The starting design is an 83-residue helical minibinder, and its target is a low-complexity protein from Cyanophyceae (cyanobacteria), shown here as what may be a single domain.

Target sequence: MDAKEFLQIYRTGRKVFSNAALVGVDLQAIDLHKVDFSHALMSKANLANAKLCRANLTGADLSYANLNSADLHRANLRHANLKGADLRKADLRGADLRGANLSWANLQEALFDGAQMTNANLYNAKT

Starting design: SGNPMFYYVYSQVESYEKEGIEPAEEELETFVNMMILVAEDLIEKNPKKASALLKKLEEALKKKLTLKKVKKLADELKKIIKS

Co-folded model of the target and the binder:
Amino acid sequence: MDAKEFLQIYRTGRKVFSNAALVGVDLQAIDLHKVDFSHALMSKANLANAKLCRANLTGADLSYANLNSADLHRANLRHANLKGADLRKADLRGADLRGANLSWANLQEALFDGAQMTNANLYNAKT
Amino acid sequence: SGNPMFYYVYSQVESYEKEGIEPAEEELETFVNMMILVAEDLIEKNPKKASALLKKLEEALKKKLTLKKVKKLADELKKIIKS
Repeated sequence: MDAKEFLQIYRTGRKVFSNAALVGVDLQAIDLHKVDFSHALMSKANLANAKLCRANLTGADLSYANLNSADLHRANLRHANLKGADLRKADLRGADLRGANLSWANLQEALFDGAQMTNANLYNAKT
Repeated sequence: SGNPMFYYVYSQVESYEKEGIEPAEEELETFVNMMILVAEDLIEKNPKKASALLKKLEEALKKKLTLKKVKKLADELKKIIKS
């Protein structure tokens, strides 16, 4: 599914895209609040400046995704794969990151107030 | 510049201390791992103190963690950041 196809469906009001194949999709600056991307394949996706507040990203593959300045406030990222993701300036306040793989992620200037971080893998993450 | 990861850890540890709550060892381990990342970033600015604290943080992971021990380590790191 490419970005054009996704947006056509999303704009009809569909919010559930669990297990969707969205590898390398460009959704930068899109309002995706409360979208269900649980277990979606989103490696290398461009989500820079996307509004993902309260999104369900449980178990999603976001490896090497661009999440620079994304709004992930109160997002569910439990067990998400964020390996090598660019999270610079991301808003992770109140996000649930328990068991997430943040190895090699760039977390510089990300906001964490109220985040749940227990058992997150932070190997070689950058702060 | 402030390090948001350090502010997060320090505020969590202070909150547990104020409330008299002993968090699970897994959460304390996560705090220590986050402080290791912060200390590694400080090596260029303050190599002697940051390297000494990094060694303490790594040794702490080999033993049972308590909130009291983690708070002492967080206080040491705060001093290096402010220096």

The binder lays its first two helices against loops near the target's C terminus. From helix 1, Met5 packs on the target's Phe112 and Thr127, while Tyr8 rests against Phe112, Ala115 and Met117 and hydrogen-bonds to the Ala115 backbone. From helix 2, Thr30 and Met34 both meet the target's Met117, and Thr30 also bonds to the backbone of Asn119. Throughout, residues numbered above 100 belong to the target and all others to the binder.

Every structure and outcome here is computed, and no binding has been measured. Each variant is compared with the baseline, the best design up to that point.

## Variant 1: Y8H and T30D

Y8H replaces the tyrosine lying across Phe112, Ala115 and Met117, and T30D replaces the threonine that touches Met117 and Asn119. The pair is predicted to be damaging, and the starting design remains the baseline.

The model cannot place this variant with confidence. Histidine is smaller and more polar than tyrosine, and aspartate brings a charge near Met117, so either could suit this nonpolar patch poorly.

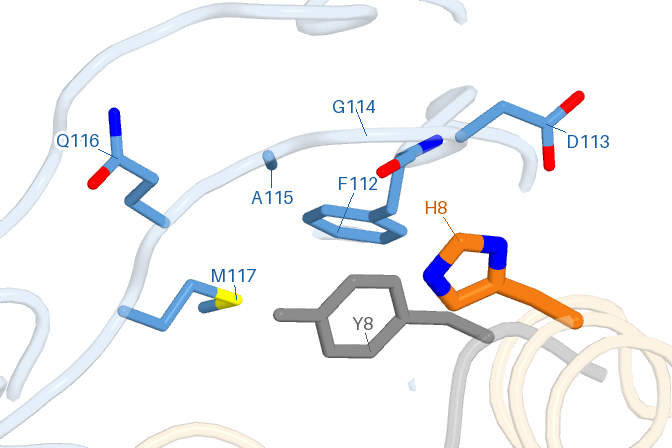
Y8H beside target residues Phe112 to Met117, with the old side chain in gray, the new one in orange and the target's residues in blue. Dashes in these pictures mark polar contacts in a single prediction; the text follows the consensus of the predictions, so the two can differ.

## Variant 2: Y7R, N33Q and L37V

Tyr7 in helix 1 and Asn33 in helix 2 have no lasting contact with the target, and Leu37 only grazes Leu122, Ala125 and Thr127. Mutating all three brings a large predicted gain, and this variant becomes the baseline.

Arg7 forms a salt bridge with Asp113. Gln33, one methylene longer than asparagine, reaches the Leu122 backbone with a hydrogen bond. Val37 settles against Ala125, Lys126 and Thr127, and the unchanged Met5 picks up Leu107. The shorter valine may let helix 2 sit more snugly, although the credit cannot be divided among the mutations.

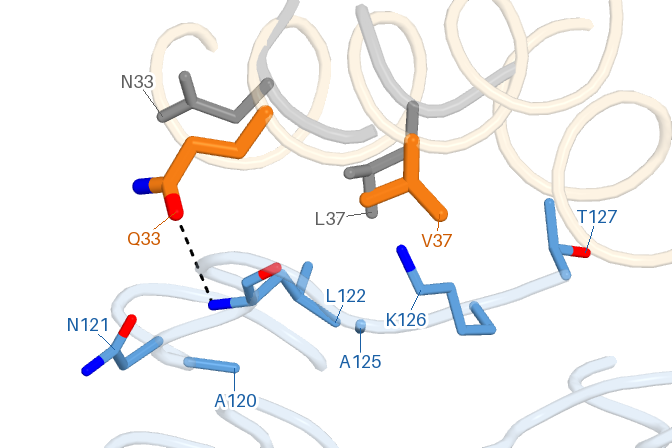
L37V and N33Q beside target residues Ala120 to Leu122 and Ala125 to Thr127.

## Variant 3: R7Y, Q33F and E44D

R7Y removes the arginine paired with Asp113, and Q33F removes the amide bonded to Leu122. E44D shortens a helix 2 residue with no regular target partner. The predicted loss is large, so the baseline stands.

Tyr7 merely brushes Asp113, and neither Phe33 nor Asp44 engages the target. Met5 also loses Leu107, and Val37 loses Lys126. A likely explanation is that the aromatic rings cannot replace the polar interactions given up.

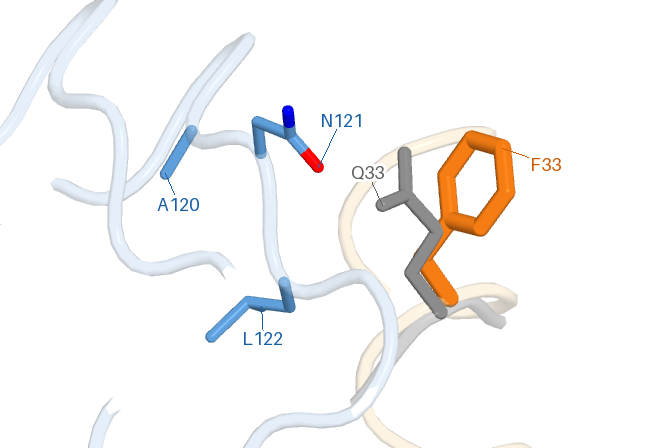
Q33F beside the target's Ala120, Asn121 and Leu122.

## Variant 4: M5Q and Q33Y

Met5 packs among Leu107, Phe112 and Thr127, and Gln33 bonds to the Leu122 backbone. Changing them to glutamine and tyrosine is predicted to diminish binding sharply, and neither mutation is kept.

No reliable binding arrangement emerges. Glutamine resembles methionine in length, but its amide is a poor partner for leucine and phenylalanine. Tyrosine, meanwhile, probably cannot reproduce the hydrogen-bond geometry of Gln33.

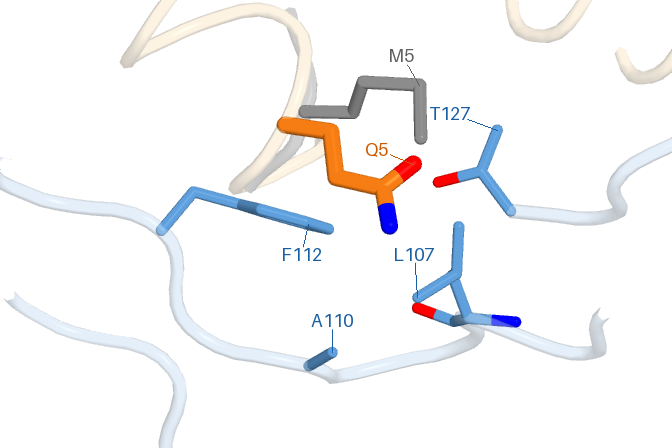
M5Q beside the target's Leu107, Ala110, Phe112 and Thr127, with the variant laid onto the earlier design's pose.

## Variant 5: Q33T and D41N

Q33T shortens the side chain that reaches Leu122, and D41N neutralizes a helix 2 aspartate resting on Thr127. Together they give a large predicted loss, leaving the baseline unchanged.

Asn41 makes a hydrogen bond to the Ala125 backbone, but Thr33 finds no stable partner. Val37 trades Lys126 and Thr127 for Leu122, and Met5 leaves Leu107. Threonine appears too short to stand in for glutamine, a reminder that polar groups need the right reach.

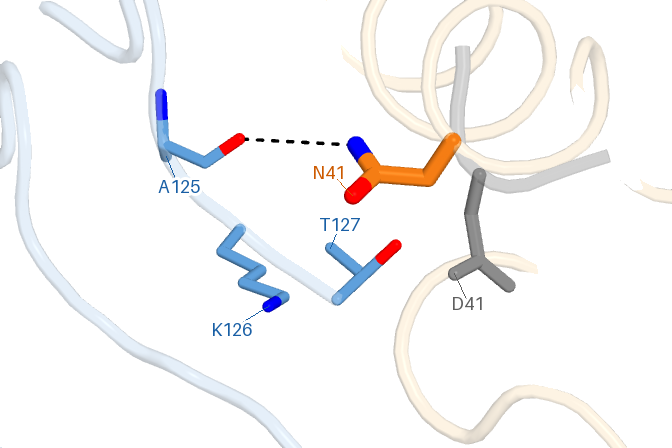
D41N beside the target's Ala125, Lys126 and Thr127.

## Variant 6: M34R and D41E

In the baseline, Met34 lies against Met117 and Leu122, and Asp41 against Thr127. Arginine and glutamate at these positions are predicted to be severely damaging and are discarded.

The model gives no trustworthy complex. Burying a charged guanidinium group against nonpolar side chains is costly, which makes M34R a plausible cause, though the longer acid at position 41 may contribute.

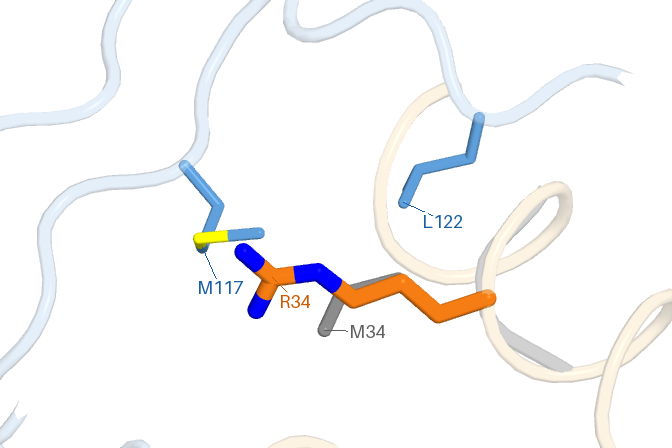
M34R beside the target's Met117 and Leu122, with the variant laid onto the earlier design's pose.

## Variant 7: Q33F and V37L

Q33F again replaces the glutamine bonded to Leu122, while V37L restores leucine where valine meets Ala125, Lys126 and Thr127. A large predicted loss follows, and the baseline holds.

Phe33 makes no persistent contact, and Leu37 keeps Ala125 and Thr127 but not Lys126. Met5 loses Leu107, and Asp41 loses Thr127. Since Arg7 is still present, the result suggests that Gln33, Val37 or both matter in their own right.

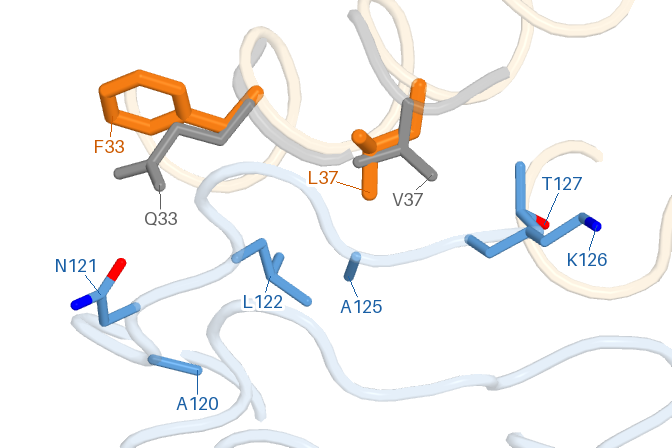
V37L and Q33F beside target residues Ala120 to Leu122 and Ala125 to Thr127.

## Variant 8: T30V and D41A

Thr30 packs on Met117 and Thr118 and bonds to the Asn119 backbone, while Asp41 rests on Thr127. Substituting valine and alanine is predicted to boost binding, and both mutations enter the baseline.

Val30 retains only Met117, Ala41 still touches Thr127, and Gln33 gains a hydrogen bond to the Ala120 backbone. Valine has nearly the shape of threonine but may suit methionine better, and alanine avoids holding a charge against the target's terminal residue. Evidently a design can give up a hydrogen bond and still improve in the model.

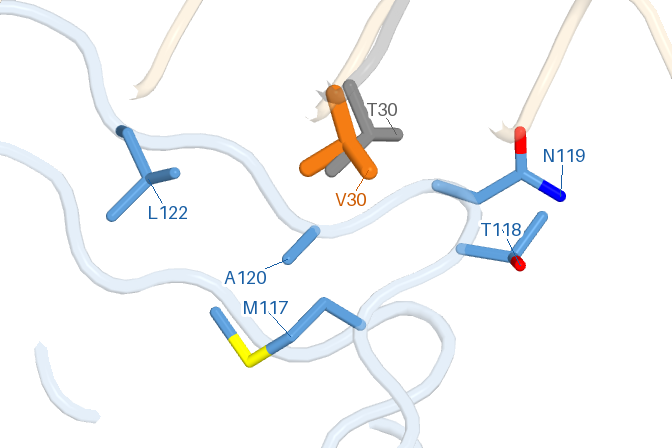
T30V beside target residues Met117 to Ala120 and Leu122.

## Variant 9: E26L and E27L

These helix 2 glutamates lie at the edge of the interface, where Glu26 skims Thr118 and Asn119, and Glu27 skims Thr118. Replacing both with leucine is predicted to be highly damaging, so the glutamates stay.

The leucines make the same faint contacts. Val30 gains Thr118, but Gln33 loses its bond to Ala120. These small shifts do not fully explain the loss, though a polar rim probably offers leucine little to bury itself against.

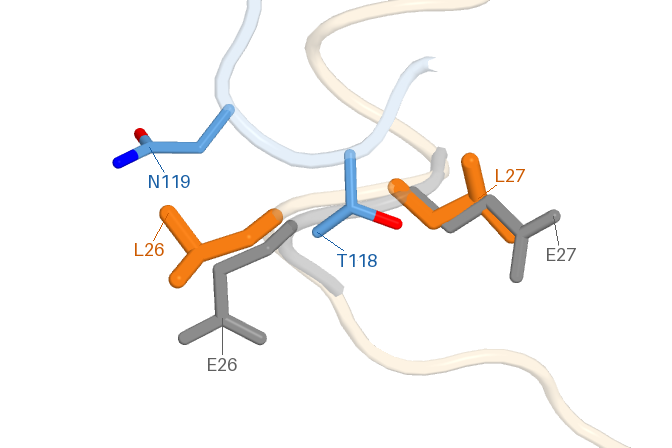
E26L and E27L beside the target's Thr118 and Asn119.

## Variant 10: P4N and E27D

Pro4, at the start of helix 1, packs on Glu109, and Glu27 has only a glancing contact with Thr118. The change to asparagine and aspartate yields a predicted gain and sets a new baseline.

Asn4 hydrogen-bonds to the backbone of Glu109 and Ala110, and Asp27 to Thr118. Glu26 now packs on Asn119, while Asn3 and Val38 lose their contacts with Thr127. Loops often leave backbone groups free for bonding, and short polar side chains seem well suited to these edges of the site.

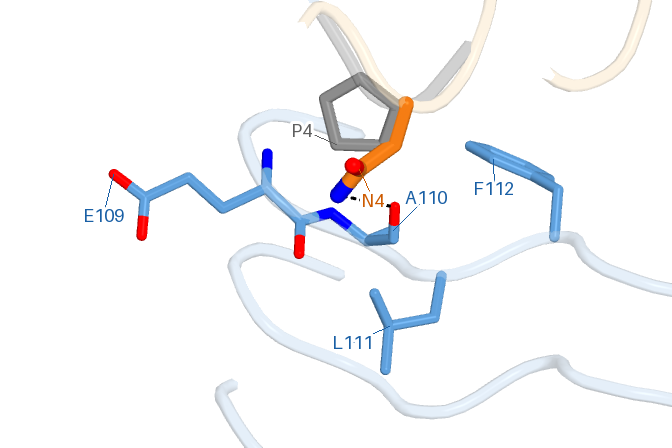
P4N beside target residues Glu109 to Phe112.

## Variant 11: N3Y, N4M and M34V

Asn3, in the loop before helix 1, hardly touches Thr127. Asn4 bonds to Glu109 and Ala110, and Met34 covers Met117 and Leu122. Mutating the three is predicted to diminish binding greatly, and the baseline is retained.

The variant's placement is uncertain. Methionine at position 4 cannot reproduce the amide's hydrogen bonds, and valine at position 34 may be too short to fill the space. The part played by Tyr3 is unknown.

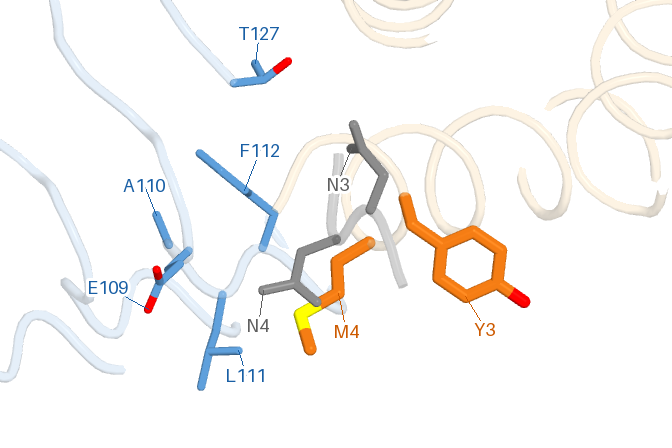
N4M and N3Y beside target residues Glu109 to Phe112 and Thr127.

## Variant 12: E26G and K82D

E26G removes the side chain that packs on Asn119, and K82D reverses a charge in helix 4 that has no steady target partner. The pair is predicted to be tolerated, with no clear benefit, and is not adopted.

Gly26 forms a backbone-to-backbone hydrogen bond with Asn119. Asp27 and Val30 pack on Thr118, and Val30 also on Asn119, while Asp82 stays unengaged. These contacts may offset the lost side chain and glycine's tendency to destabilize helices.

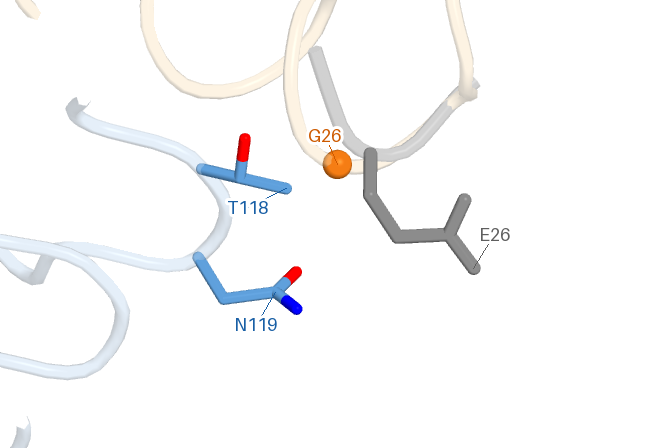
E26G beside the target's Thr118 and Asn119.

## Variant 13: N4S, E40K and L57F

Asn4 bonds to the backbone of Glu109 and Ala110, Glu40 in helix 2 grazes Ala125, and Leu57 in helix 3 makes no regular target contact. The variant shows a predicted loss and is set aside.

Ser4 keeps only the Ala110 bond, Lys40 gains a hydrogen bond to Asn124, and Phe57 remains out of contact. With one bond exchanged for another, the contacts give no clear explanation. The bulkier Phe57 could be affecting the binder's own packing.

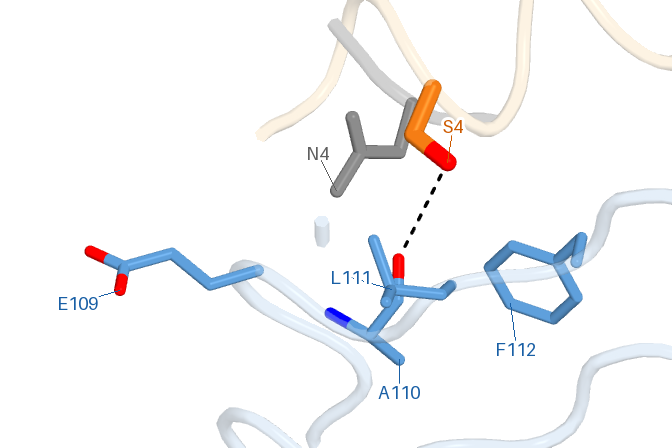
N4S beside target residues Glu109 to Phe112.

## Variant 14: V30I, E40G and A41I

V30I and A41I enlarge the residues on Met117 and Thr127, respectively, while E40G removes a side chain that just reaches Ala125. The combination is predicted to be strongly damaging, and the baseline does not change.

Ile30 spreads across Met117, Ala120 and Leu122, Ile41 keeps Thr127, and Gly40 has no contact. However, Gln33 loses its Ala120 bond and its packing on Leu122, and Met34 loses Met117. Isoleucine at position 30 may gain its contacts by crowding out its neighbors, and the glycine may also loosen helix 2.

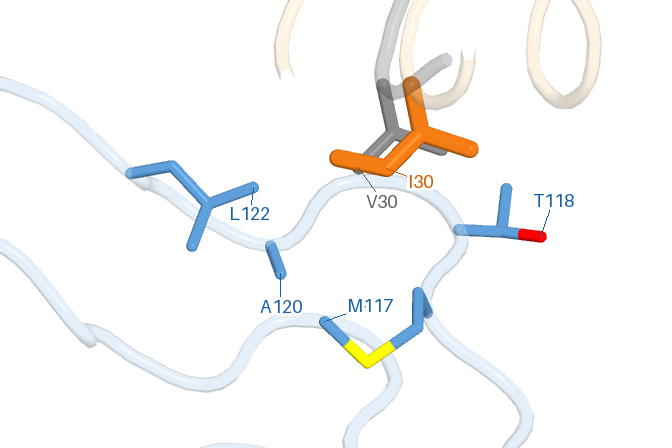
V30I beside the target's Met117, Thr118, Ala120 and Leu122.

## Variant 15: E26G and E59K

The glutamate resting on Asn119 again becomes glycine, this time alongside a charge reversal at Glu59, a helix 3 residue that does not engage the target. Predicted binding is essentially unchanged, so the baseline stays.

The backbone bond between Gly26 and Asn119 reappears, and Lys59 finds no partner. Asp27 packs on Thr118, and Val30 on Asn119 and Ala120. Once more, the added contacts seem only to compensate for what glycine gives up.

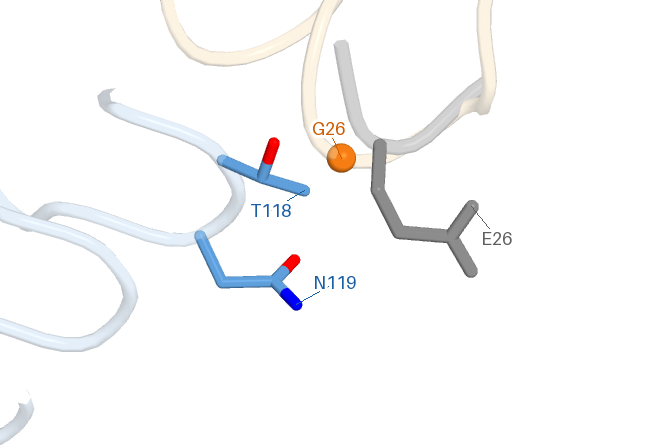
E26G with the neighboring target residues Thr118 and Asn119.

## Variant 16: N4R, Q33V and V37Y

Asn4 bonds to the backbone of Glu109 and Ala110. Gln33 does the same at Ala120 and Leu122 and also packs on Leu122, while Val37 fits against Ala125 to Thr127. Replacing all three produces a large predicted loss, and none of the mutations is carried forward.

The model no longer settles on a convincing complex. Valine has no side-chain group for hydrogen bonding, arginine is far longer than asparagine, and tyrosine is probably too bulky for a site that suits valine. Any of these could be responsible.

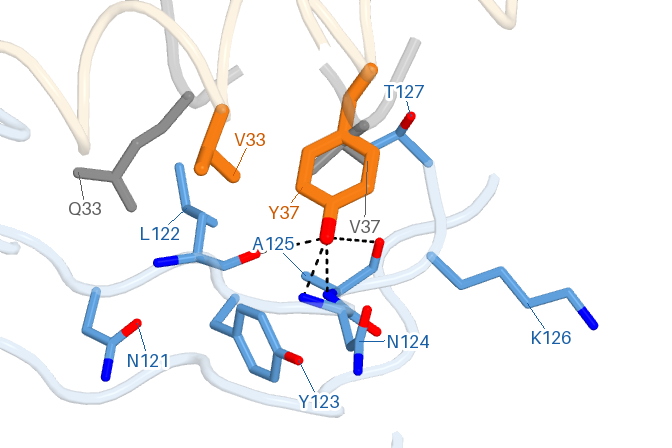
V37Y and Q33V beside target residues Asn121 to Thr127.

## Variant 17: S11G and E26G

Ser11 in helix 1 has no consistent target contact, and Glu26 packs on Asn119. Glycine at both positions is predicted to be tolerated without improving on the baseline, which is kept.

Gly11 stays clear of the target, and Gly26 again bonds to the Asn119 backbone, with extra packing from Asp27 and Val30 nearby. Asn4 loses its Glu109 bond at no evident cost, so losing that bond is unlikely to explain variant 13 on its own.

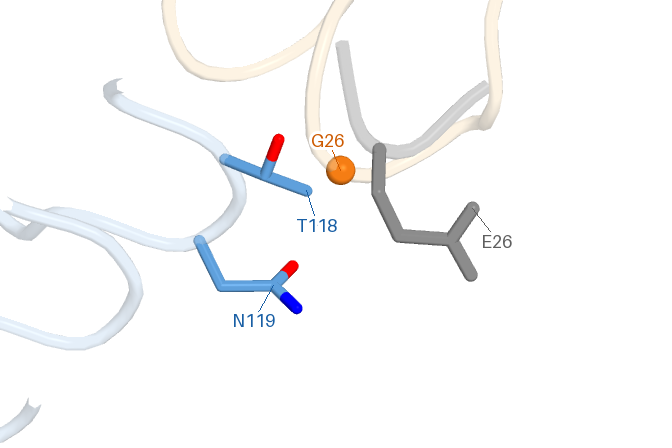
E26G shown against Thr118 and Asn119 of the target.

## What the target favors

The best design overall is variant 10, which carries P4N, Y7R, E27D, T30V, N33Q, L37V and D41A. It shows a large predicted gain over the start, and its interface is modelled with confidence.

Final design: SGNNMFRYVYSQVESYEKEGIEPAEEDLEVFVQMMIVVAEALIEKNPKKASALLKKLEEALKKKLTLKKVKKLADELKKIIKS

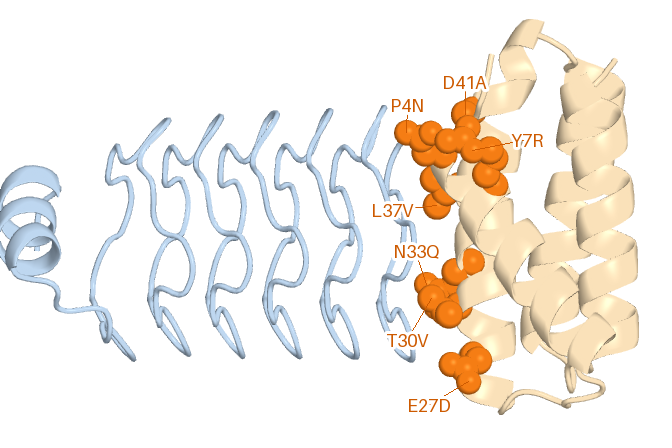
The whole final complex, with the target in pale blue, the binder in pale orange and the side chains that differ from the start as orange spheres.

Because mutations were made in groups, preferences at individual positions remain inferences. The predictions favor a nonpolar center, with Met5 on Leu107, Phe112 and Thr127, Tyr8 on Phe112, Ala115 and Met117, and Met34 on Met117 and Leu122. Beside these, they favor compact side chains: Val30 on Met117, Val37 on Ala125 to Thr127, and Ala41 on Thr127.

The target's loops call for polar groups of suitable reach. Gln33 bonds to the backbone of Ala120 and Leu122, and every variant that replaces it carries a large predicted loss. Asn4 and Tyr8 also bond to the target's backbone, while Asp27 bonds to Thr118. Arg7 arrives with a salt bridge to Asp113, but that contact is not among the steady ones in the final model, so its value is less certain. Position 26 accepts either glutamate or glycine.

The predictions argue against new charges or polar groups in the nonpolar center, larger side chains at positions 30, 37 and 41, and a pair of leucines on the rim by Thr118 and Asn119. Above all, they favor side chains that fit their own sites while leaving their neighbors' contacts intact.